The starting design was a nanobody (VHH) of 116 residues, for which the modelling found no reliable way to sit on its target, the UPF0102 protein XPR_3720 from Xanthomonas arboricola pv. pruni. All structures and binding changes described here were computed, not measured. Residues are numbered sequentially along each chain, without an antibody numbering scheme, and every swap was in the binder.

Target sequence: MPAARQQRGAAVEAAARALLEQAGLRLVVGNANYRGGELDLVMRDGQALVFVEVRYRRDNRFGGGAASVDARKRRKLVLAAQLFLAHHPALATLPCRFDVVEASGEPPVLNWIRDAFRADDC

Starting design: QVQLQESGGGLVQPGGSLRLSCAASGDFSRIALMGWYRQSPGKQRELVATILSANKPLHVYSVKGRFTISRENAKNAWYLQMNSLKPEDTGVYYCHAKDRGFYNSWGQGTQVTVSS

The predicted pose of the binder on its target:
């Protein structure tokens, strides 16, 4: 049911935000929505702008990479980031990167993958 | 990487017009965001105008209807048309691009001086 999934998603996102804030990042905005894509967390890491995708995964039984965000999702994230920058021109000249926080198991264990993909790797 | 070169600056009387050009070398299709910034003496660099190069152009930020940003894909260039210039528009004007890899490129700047 969507309600239980939404509660888990919100809790995982809050935990991911807390992890990142403990590491010294500062929140710019959460849950920025645009046509064609959304950004879970937009953070500042010093002078860098960090777009963070938060994912919940059950145990990875195929041994795949922890940071595997497929190309379609990566393209949507890049488009959403471009739209974010166009709506926030004061931030548009900052260096940018894309991070992933994966949560797995119950209770969730978080794995933060810095610079998980480049925007031009889609 | 994209390299940027401004042109079109100079000395102009109040009320005059100038058209700045930014020529991009390299693959113009890789530019995701393009804009113009200016820096007056003793002040911080400020946004003048921006345009999204992708499928959805955004509203141009302009100086109260006097400046207009435009792009010309065939020439790998974008422009700042500056009309009704005032002394407070004096400064160094920089073009800026952010590519699809989110790397920033800046021109070296072109001086605009509005003075009687």
């Amino acid at each position: 049911m969507p309600a239980a999934r939404q509660q888990r998603g919100a809790a995982v996102e809050a935990a991911a935000r807390a992890l990142l804030e403990q590491a010294g990042l500062r929140l710019v905005v959460g849950n920025a929505n645009y046509r064609g894509g959304e950004l879970d967390l937009v953070m500042r890491d010093g002078q860098a702008l960090v777009f963070v995708e938060v994912r919940y995964r059950r145990d990875n039984r195929f041994g795949g990479g922890a940071a595997s965000v497929d190309a379609r999702k990566r393209r949507k994230l890049v488009l959403a980031a471009q739209l974010f920058l166009a709506h926030h021109p004061a931030l548009a000249t900052l260096p940018c990167r894309f991070d992933v926080v994966e949560a797995s198991g119950e209770p969730p264990v978080l794995n933060w993958i810095r610079d998980a993909f480049r925007a031009d790797d889609c | 990487q994209v390299q940027l070169q401004e042109s079109g600056g100079g000395l102009v009387q109040p009320g005059g017009s100038l058209r700045l050009s930014c020529a991009a070398s390299g693959d113009f299709s890789r530019i995701a965001l393009m804009g113009w910034y200016r820096q007056s003496p003793g002040k911080q660099r400020e946004l003048v105008a921006t345009i999204l190069s992708a499928n959805k152009p955004l509203h141009v930020y302009s100086v109260k209807g006097r400046f207009t940003i435009s792009r010309e894909n065939a020439k790998n260039a974008w422009y700042l048309q500056m009309n009704s210039l005032k002394p407070e528009d004096t400064g160094v004007y920089y073009c800026h691009a952010k590519d699809r890899g989110f790397y920033n490129s800046w021109g070296q700047g072109t001086q605009v001086t509005v003075s009687s």

The first step, L52A+N104K, was predicted to bind more poorly than the start. It shortened a CDR2 leucine and put a positive charge into CDR3. Neither design had a dependable pose, so no contact could explain the difference.

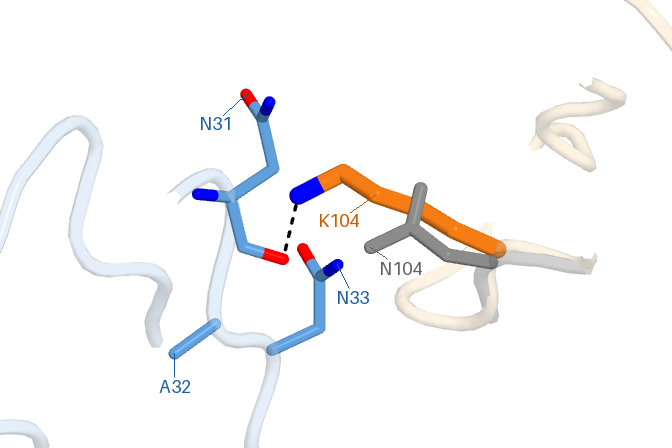
N104K near target Asn31, Ala32 and Asn33, with the old binder laid onto the new pose, the old side chain gray, the new one orange and target residues blue. Throughout, dashed lines are the polar contacts of just the one model drawn; the description keeps to bonds found in a majority of the models.

Variant H96L+Y103D showed a computed loss in affinity. Two CDR3 rings gave way to a leucine and an aspartate, and the binder's placement remained uncertain.

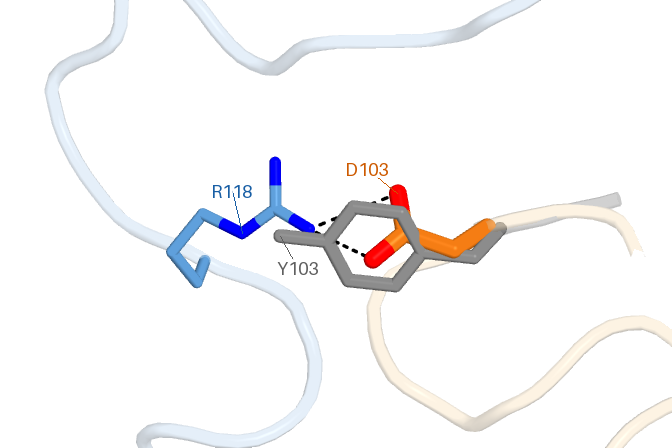
Y103D with target Arg118.

Predicted binding strength for R100F was lower than for the start. An aromatic ring replaced a positive charge in CDR3, again without a trustworthy pose to interpret.

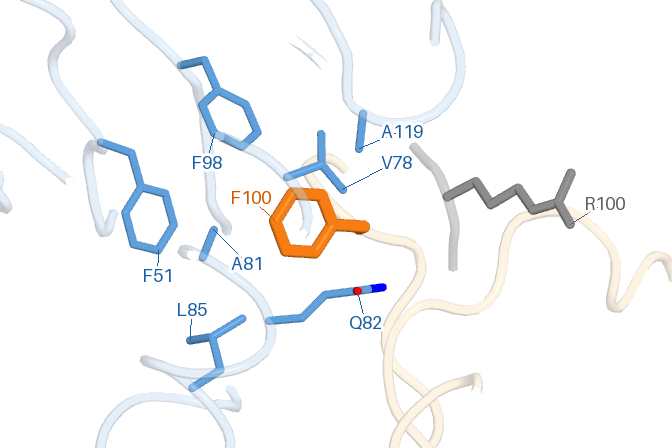
R100F near target Val78, Gln82, Leu85 and Phe98, with the old binder laid onto the new pose.

In silico, L58H improved affinity, and it became the best design so far. The binder now had a credible pose, with His58 of CDR2 resting against the target's Pro89. Flat rings often stack well on proline, which may be why histidine served better than leucine.

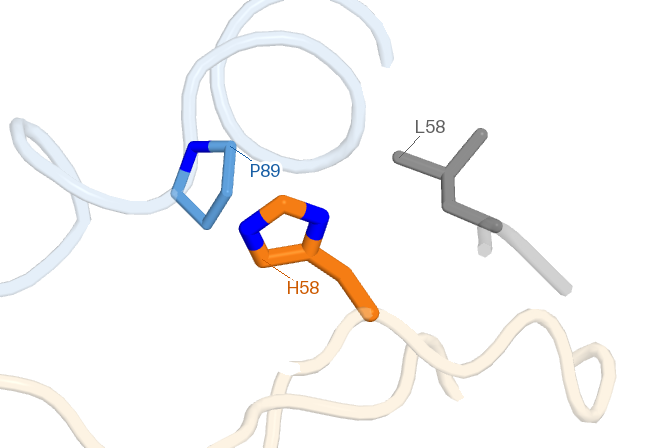
L58H with target Pro89.

If A32L+G101S were added, binding would be expected to improve, and both swaps were carried forward. In CDR1, Leu32 lay against the target's helical Gln82, as alanine had, but offered more nonpolar surface. In CDR3, Ser101 only grazed target Ala119 and Asp120, like the glycine before it. The backbone of binder Arg100 also gained a hydrogen bond to Gln82. Fuller packing or a less flexible loop could have helped, but the two swaps were not separated.

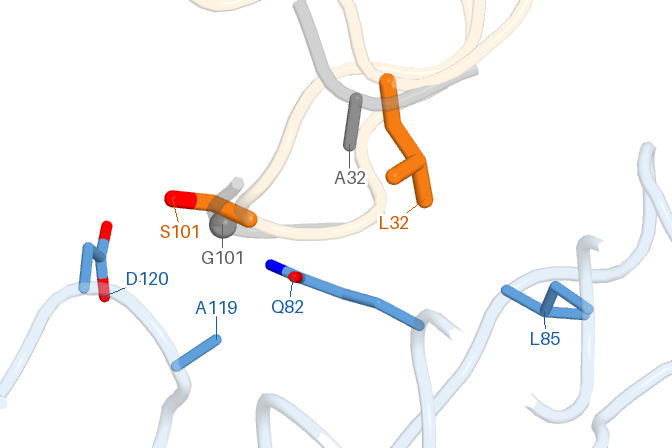
A32L+G101S with target Gln82, Leu85, Ala119 and Asp120.

Modelling F102T suggested far poorer binding than for the best design so far. Phe102 of CDR3 had nestled among the target's helical Val78, Ala81, Gln82, Leu85 and Ala119 and its strand residues Cys96 and Phe98. With threonine there, the pose was no longer reliable. A small, partly polar side chain presumably could not fill this largely hydrophobic pocket.

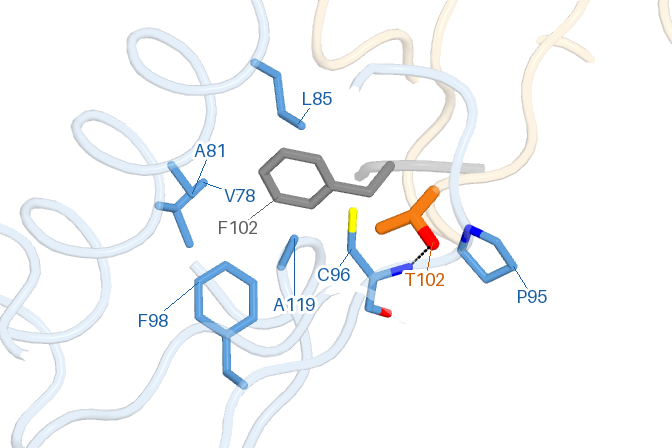
F102T with target Val78, Ala81, Leu85, Cys96, Phe98 and Ala119.

Variant H58R+F102Y gave a large predicted loss in affinity. It changed both the ring against target Pro89 and the ring in the pocket, and no firm pose remained. Burying tyrosine's hydroxyl among nonpolar groups may have been costly, though the flexible, charged Arg58 could share the blame.

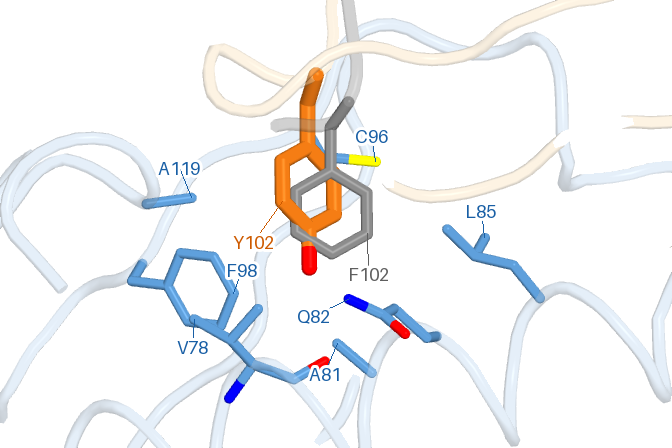
F102Y with target Val78, Ala81, Gln82, Leu85, Cys96 and Phe98.

Computed binding strength for L33F+K98D was far lower than for the best design so far. Leu33 of CDR1 had touched target Ala92. Lys98 of CDR3 had lain along target Leu85 and Ala92 while hydrogen bonding to the backbone of Ala92 and Leu94. The variant had no dependable pose. Aspartate lacks lysine's reach and cannot donate to backbone carbonyls, and phenylalanine may have crowded the same patch.

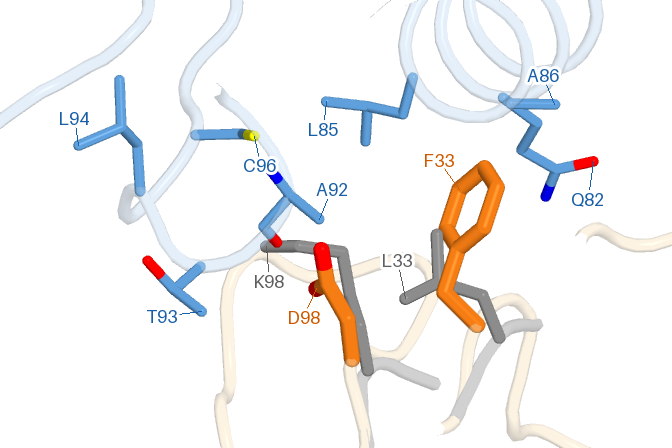
L33F+K98D near target Leu85, Ala92 and Leu94, with the variant laid onto the earlier design's pose.

In silico, the affinity of L52F+Y103S was about on par with the best design so far, and the swaps were not kept. Binder Phe52 covered the target's helical Ala86, as leucine had. Ser103 gave up the tyrosine's hydrogen bond to target Arg118 and found no lasting partner. That bond seemed dispensable, unless the new ring offset its loss.

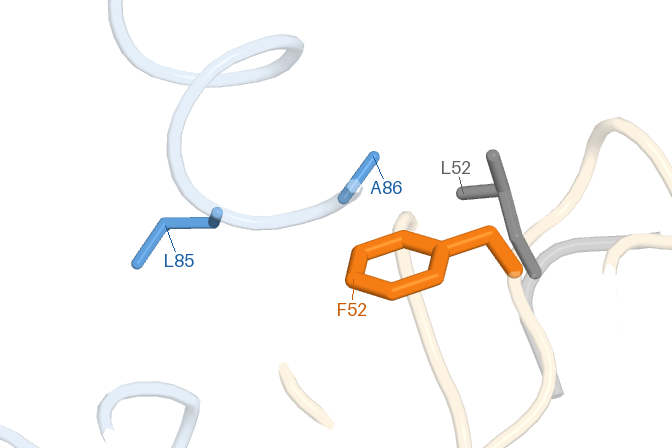
L52F with target Leu85 and Ala86.

If S101R were made, binding would be predicted to suffer badly. Where serine had only skimmed the surface, binder Arg101 pressed against target Asp120 and formed a salt bridge with it. These contacts did not explain the loss, and an attractive charge pair proved no guarantee of a better design.

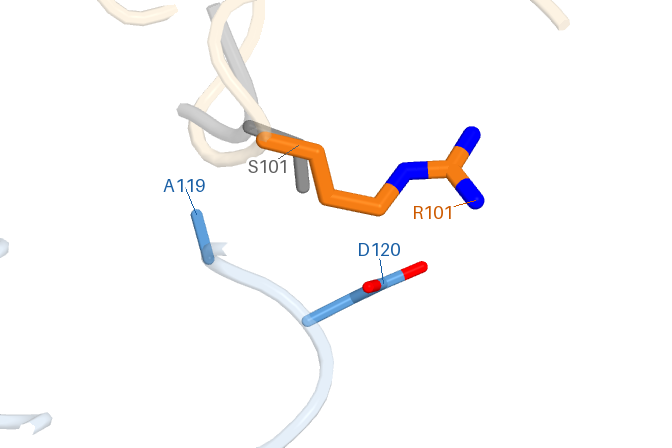
S101R with target Ala119 and Asp120.

Modelling R100F+Y103G pointed to much poorer binding. Binder Arg100 had bonded through its backbone to target Gln82, and Tyr103 to target Arg118, but the variant could not be placed with confidence. R100F had already fared worse alone, making it a suspect, although glycine may also have loosened the loop around binder Phe102.

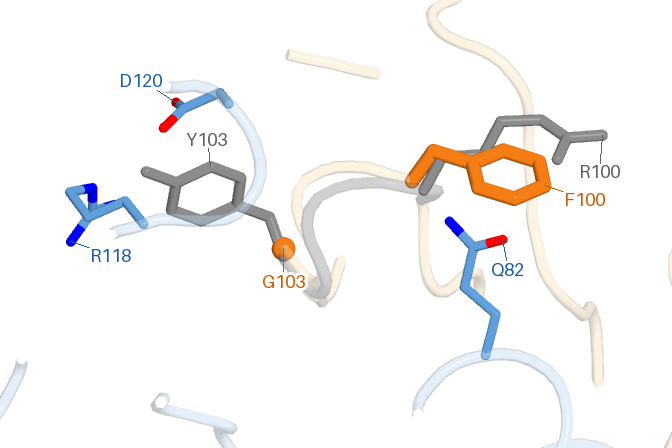
R100F+Y103G near target Gln82, Arg118 and Asp120, with the variant laid onto the earlier design's pose.

Variant L33I+L52Y showed a computed gain in affinity and became the best design so far. Binder Ile33 kept the leucine's contact with target Ala92 and also reached Leu85, while Tyr52 took over the contact with target Ala86. Isoleucine branches closer to the backbone and may have fitted this nonpolar patch more snugly, but the gain belonged to the pair.

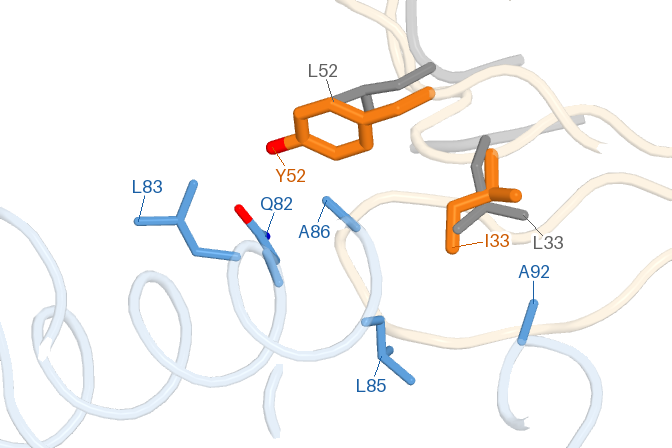
L33I+L52Y with target Leu85, Ala86 and Ala92.

Predicted binding strength for Y52N+F102Y fell far below that of the new best design, and the pose became uncertain. The swaps put a small polar side chain where a ring had covered target Ala86, and again added a hydroxyl to the pocket's phenylalanine. Both variants with Tyr102 had thus fared badly, which suggested a poor fit, though each carried a second swap.

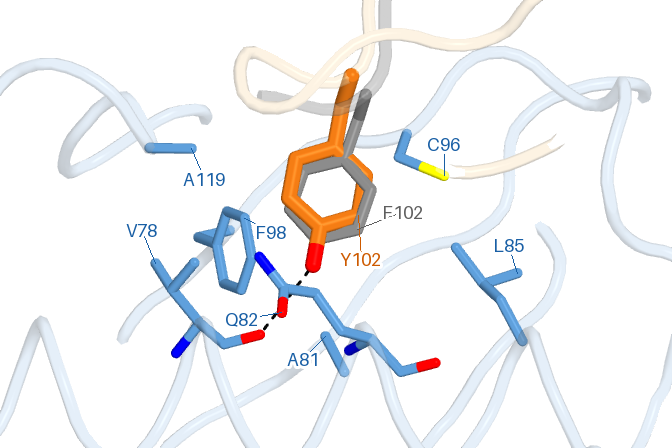
F102Y with target Val78, Ala81, Gln82, Leu85, Cys96 and Phe98.

In silico, L32V+S101R lowered affinity. The shorter binder Val32 hardly reached target Gln82. Ser101 had by now settled against target Asp120, whereas Arg101 merely brushed Ala119 and made no salt bridge. Thinner packing at either position could have contributed, and arginine at 101 had now accompanied a loss with and without the charge pair.

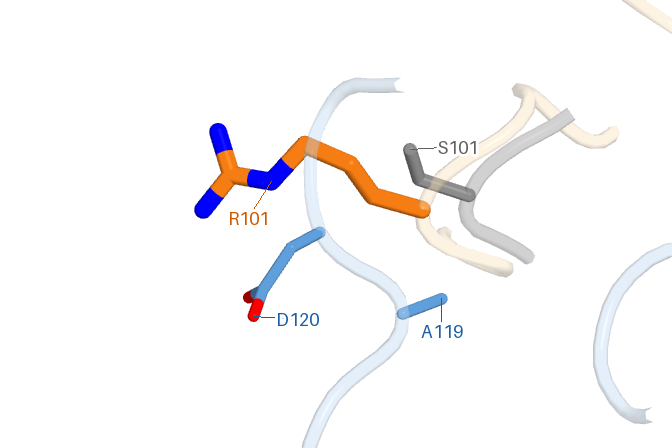
S101R with target Ala119 and Asp120.

If I33L+N104Q were made, binding would be expected to weaken. Returning to leucine at binder position 33 kept the contact with target Ala92 but lost Leu85. In CDR3, Gln104 lay against the target's loop residue Thr93 and hydrogen bonded to its backbone, just as asparagine had. The visible loss was therefore at position 33, although a cost from the longer amide could not be excluded.

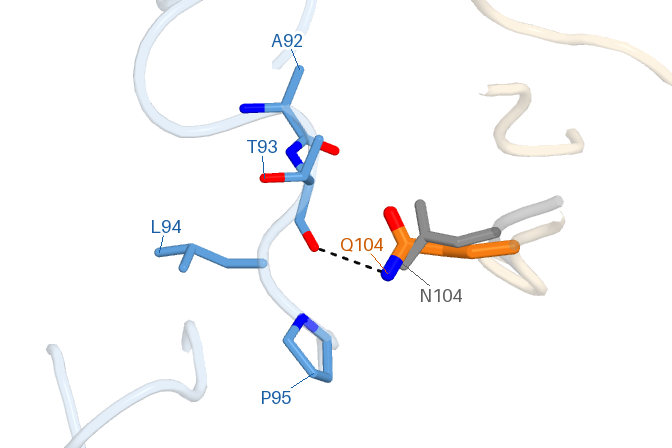
N104Q with target Ala92, Thr93, Leu94 and Pro95.

Modelling H96G+R100Q suggested far poorer binding. Glycine removed the contact between binder His96 and target Thr93. Gln100 retained the backbone hydrogen bond to target Gln82 but not the arginine's packing there. The effects spread along CDR3, as Phe102 lost touch with target Val78 and Ala119, and Tyr103 stopped packing against target Asp120. One or both of the replaced residues probably helped hold the loop in place.

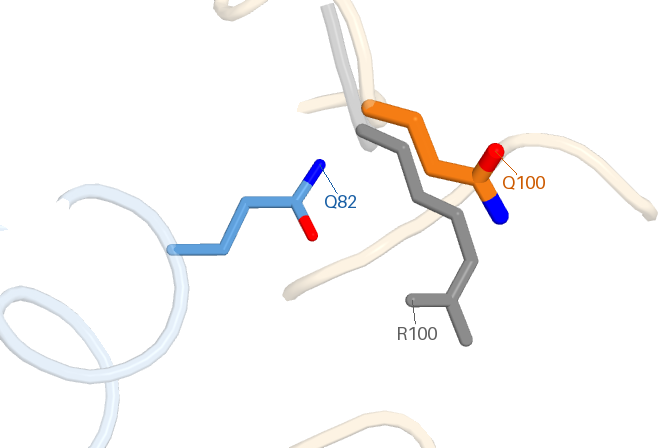
R100Q with target Gln82.

Variant Y103N showed essentially no change in predicted affinity and was not kept. In the best design so far, binder Tyr103 lay against target Asp120 and hydrogen bonded to it, while asparagine only skirted target Arg118. As in the earlier step with serine, the tyrosine's contacts appeared to add little.

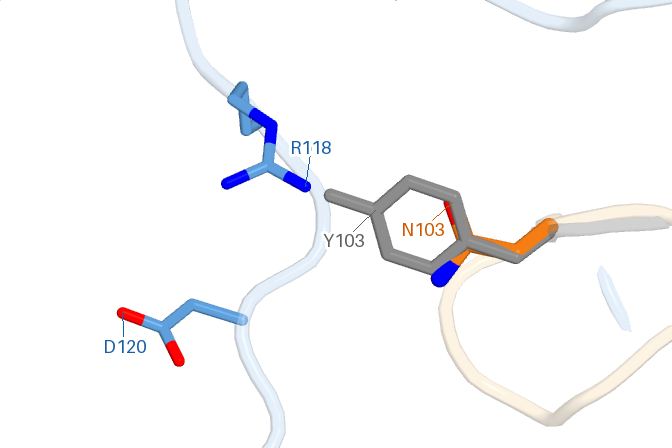
Y103N with target Arg118 and Asp120.

The best design overall carried A32L+L33I+L52Y+L58H+G101S. It was predicted to bind far better than the start, with an interface modelled at moderate confidence.

Final design: QVQLQESGGGLVQPGGSLRLSCAASGDFSRILIMGWYRQSPGKQRELVATIYSANKPHHVYSVKGRFTISRENAKNAWYLQMNSLKPEDTGVYYCHAKDRSFYNSWGQGTQVTVSS

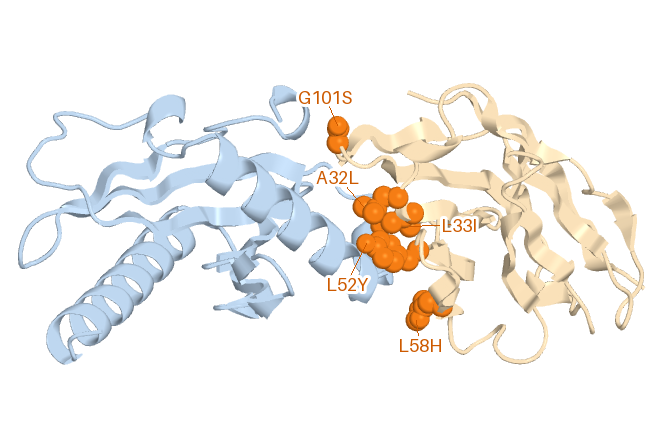
The whole final complex, with the target pale blue, the binder pale orange and the side chains that differ from the start as orange spheres.

The predictions favored a binder that filled the target's pocket around Val78, Leu85 and Phe98 with phenylalanine at position 102. Along the helical surface, they favored binder Leu32 and Arg100 against target Gln82, Ile33 against Leu85 and Ala92, a large side chain such as Tyr52 over Ala86, and His58 on Pro89. At the adjoining loop, the preferred design used Lys98 and Asn104 to hydrogen bond to the target's backbone, and His96 to pack against target Thr93. Framework residues completed the interface, with Leu47 joining CDR2's Thr50 at target Pro89, and Tyr37 and Trp106 meeting Thr93, though none of these was varied.

Binder position 101 did best with a small serine, while 103 tolerated a smaller polar residue. The clearest things to avoid were threonine at 102, arginine at 101 and phenylalanine at 100, each predicted to weaken binding on its own. On the less certain evidence of paired swaps, the predictions also disfavored tyrosine at 102, aspartate at 98, and shrinking the side chains at 32, 52 or 96.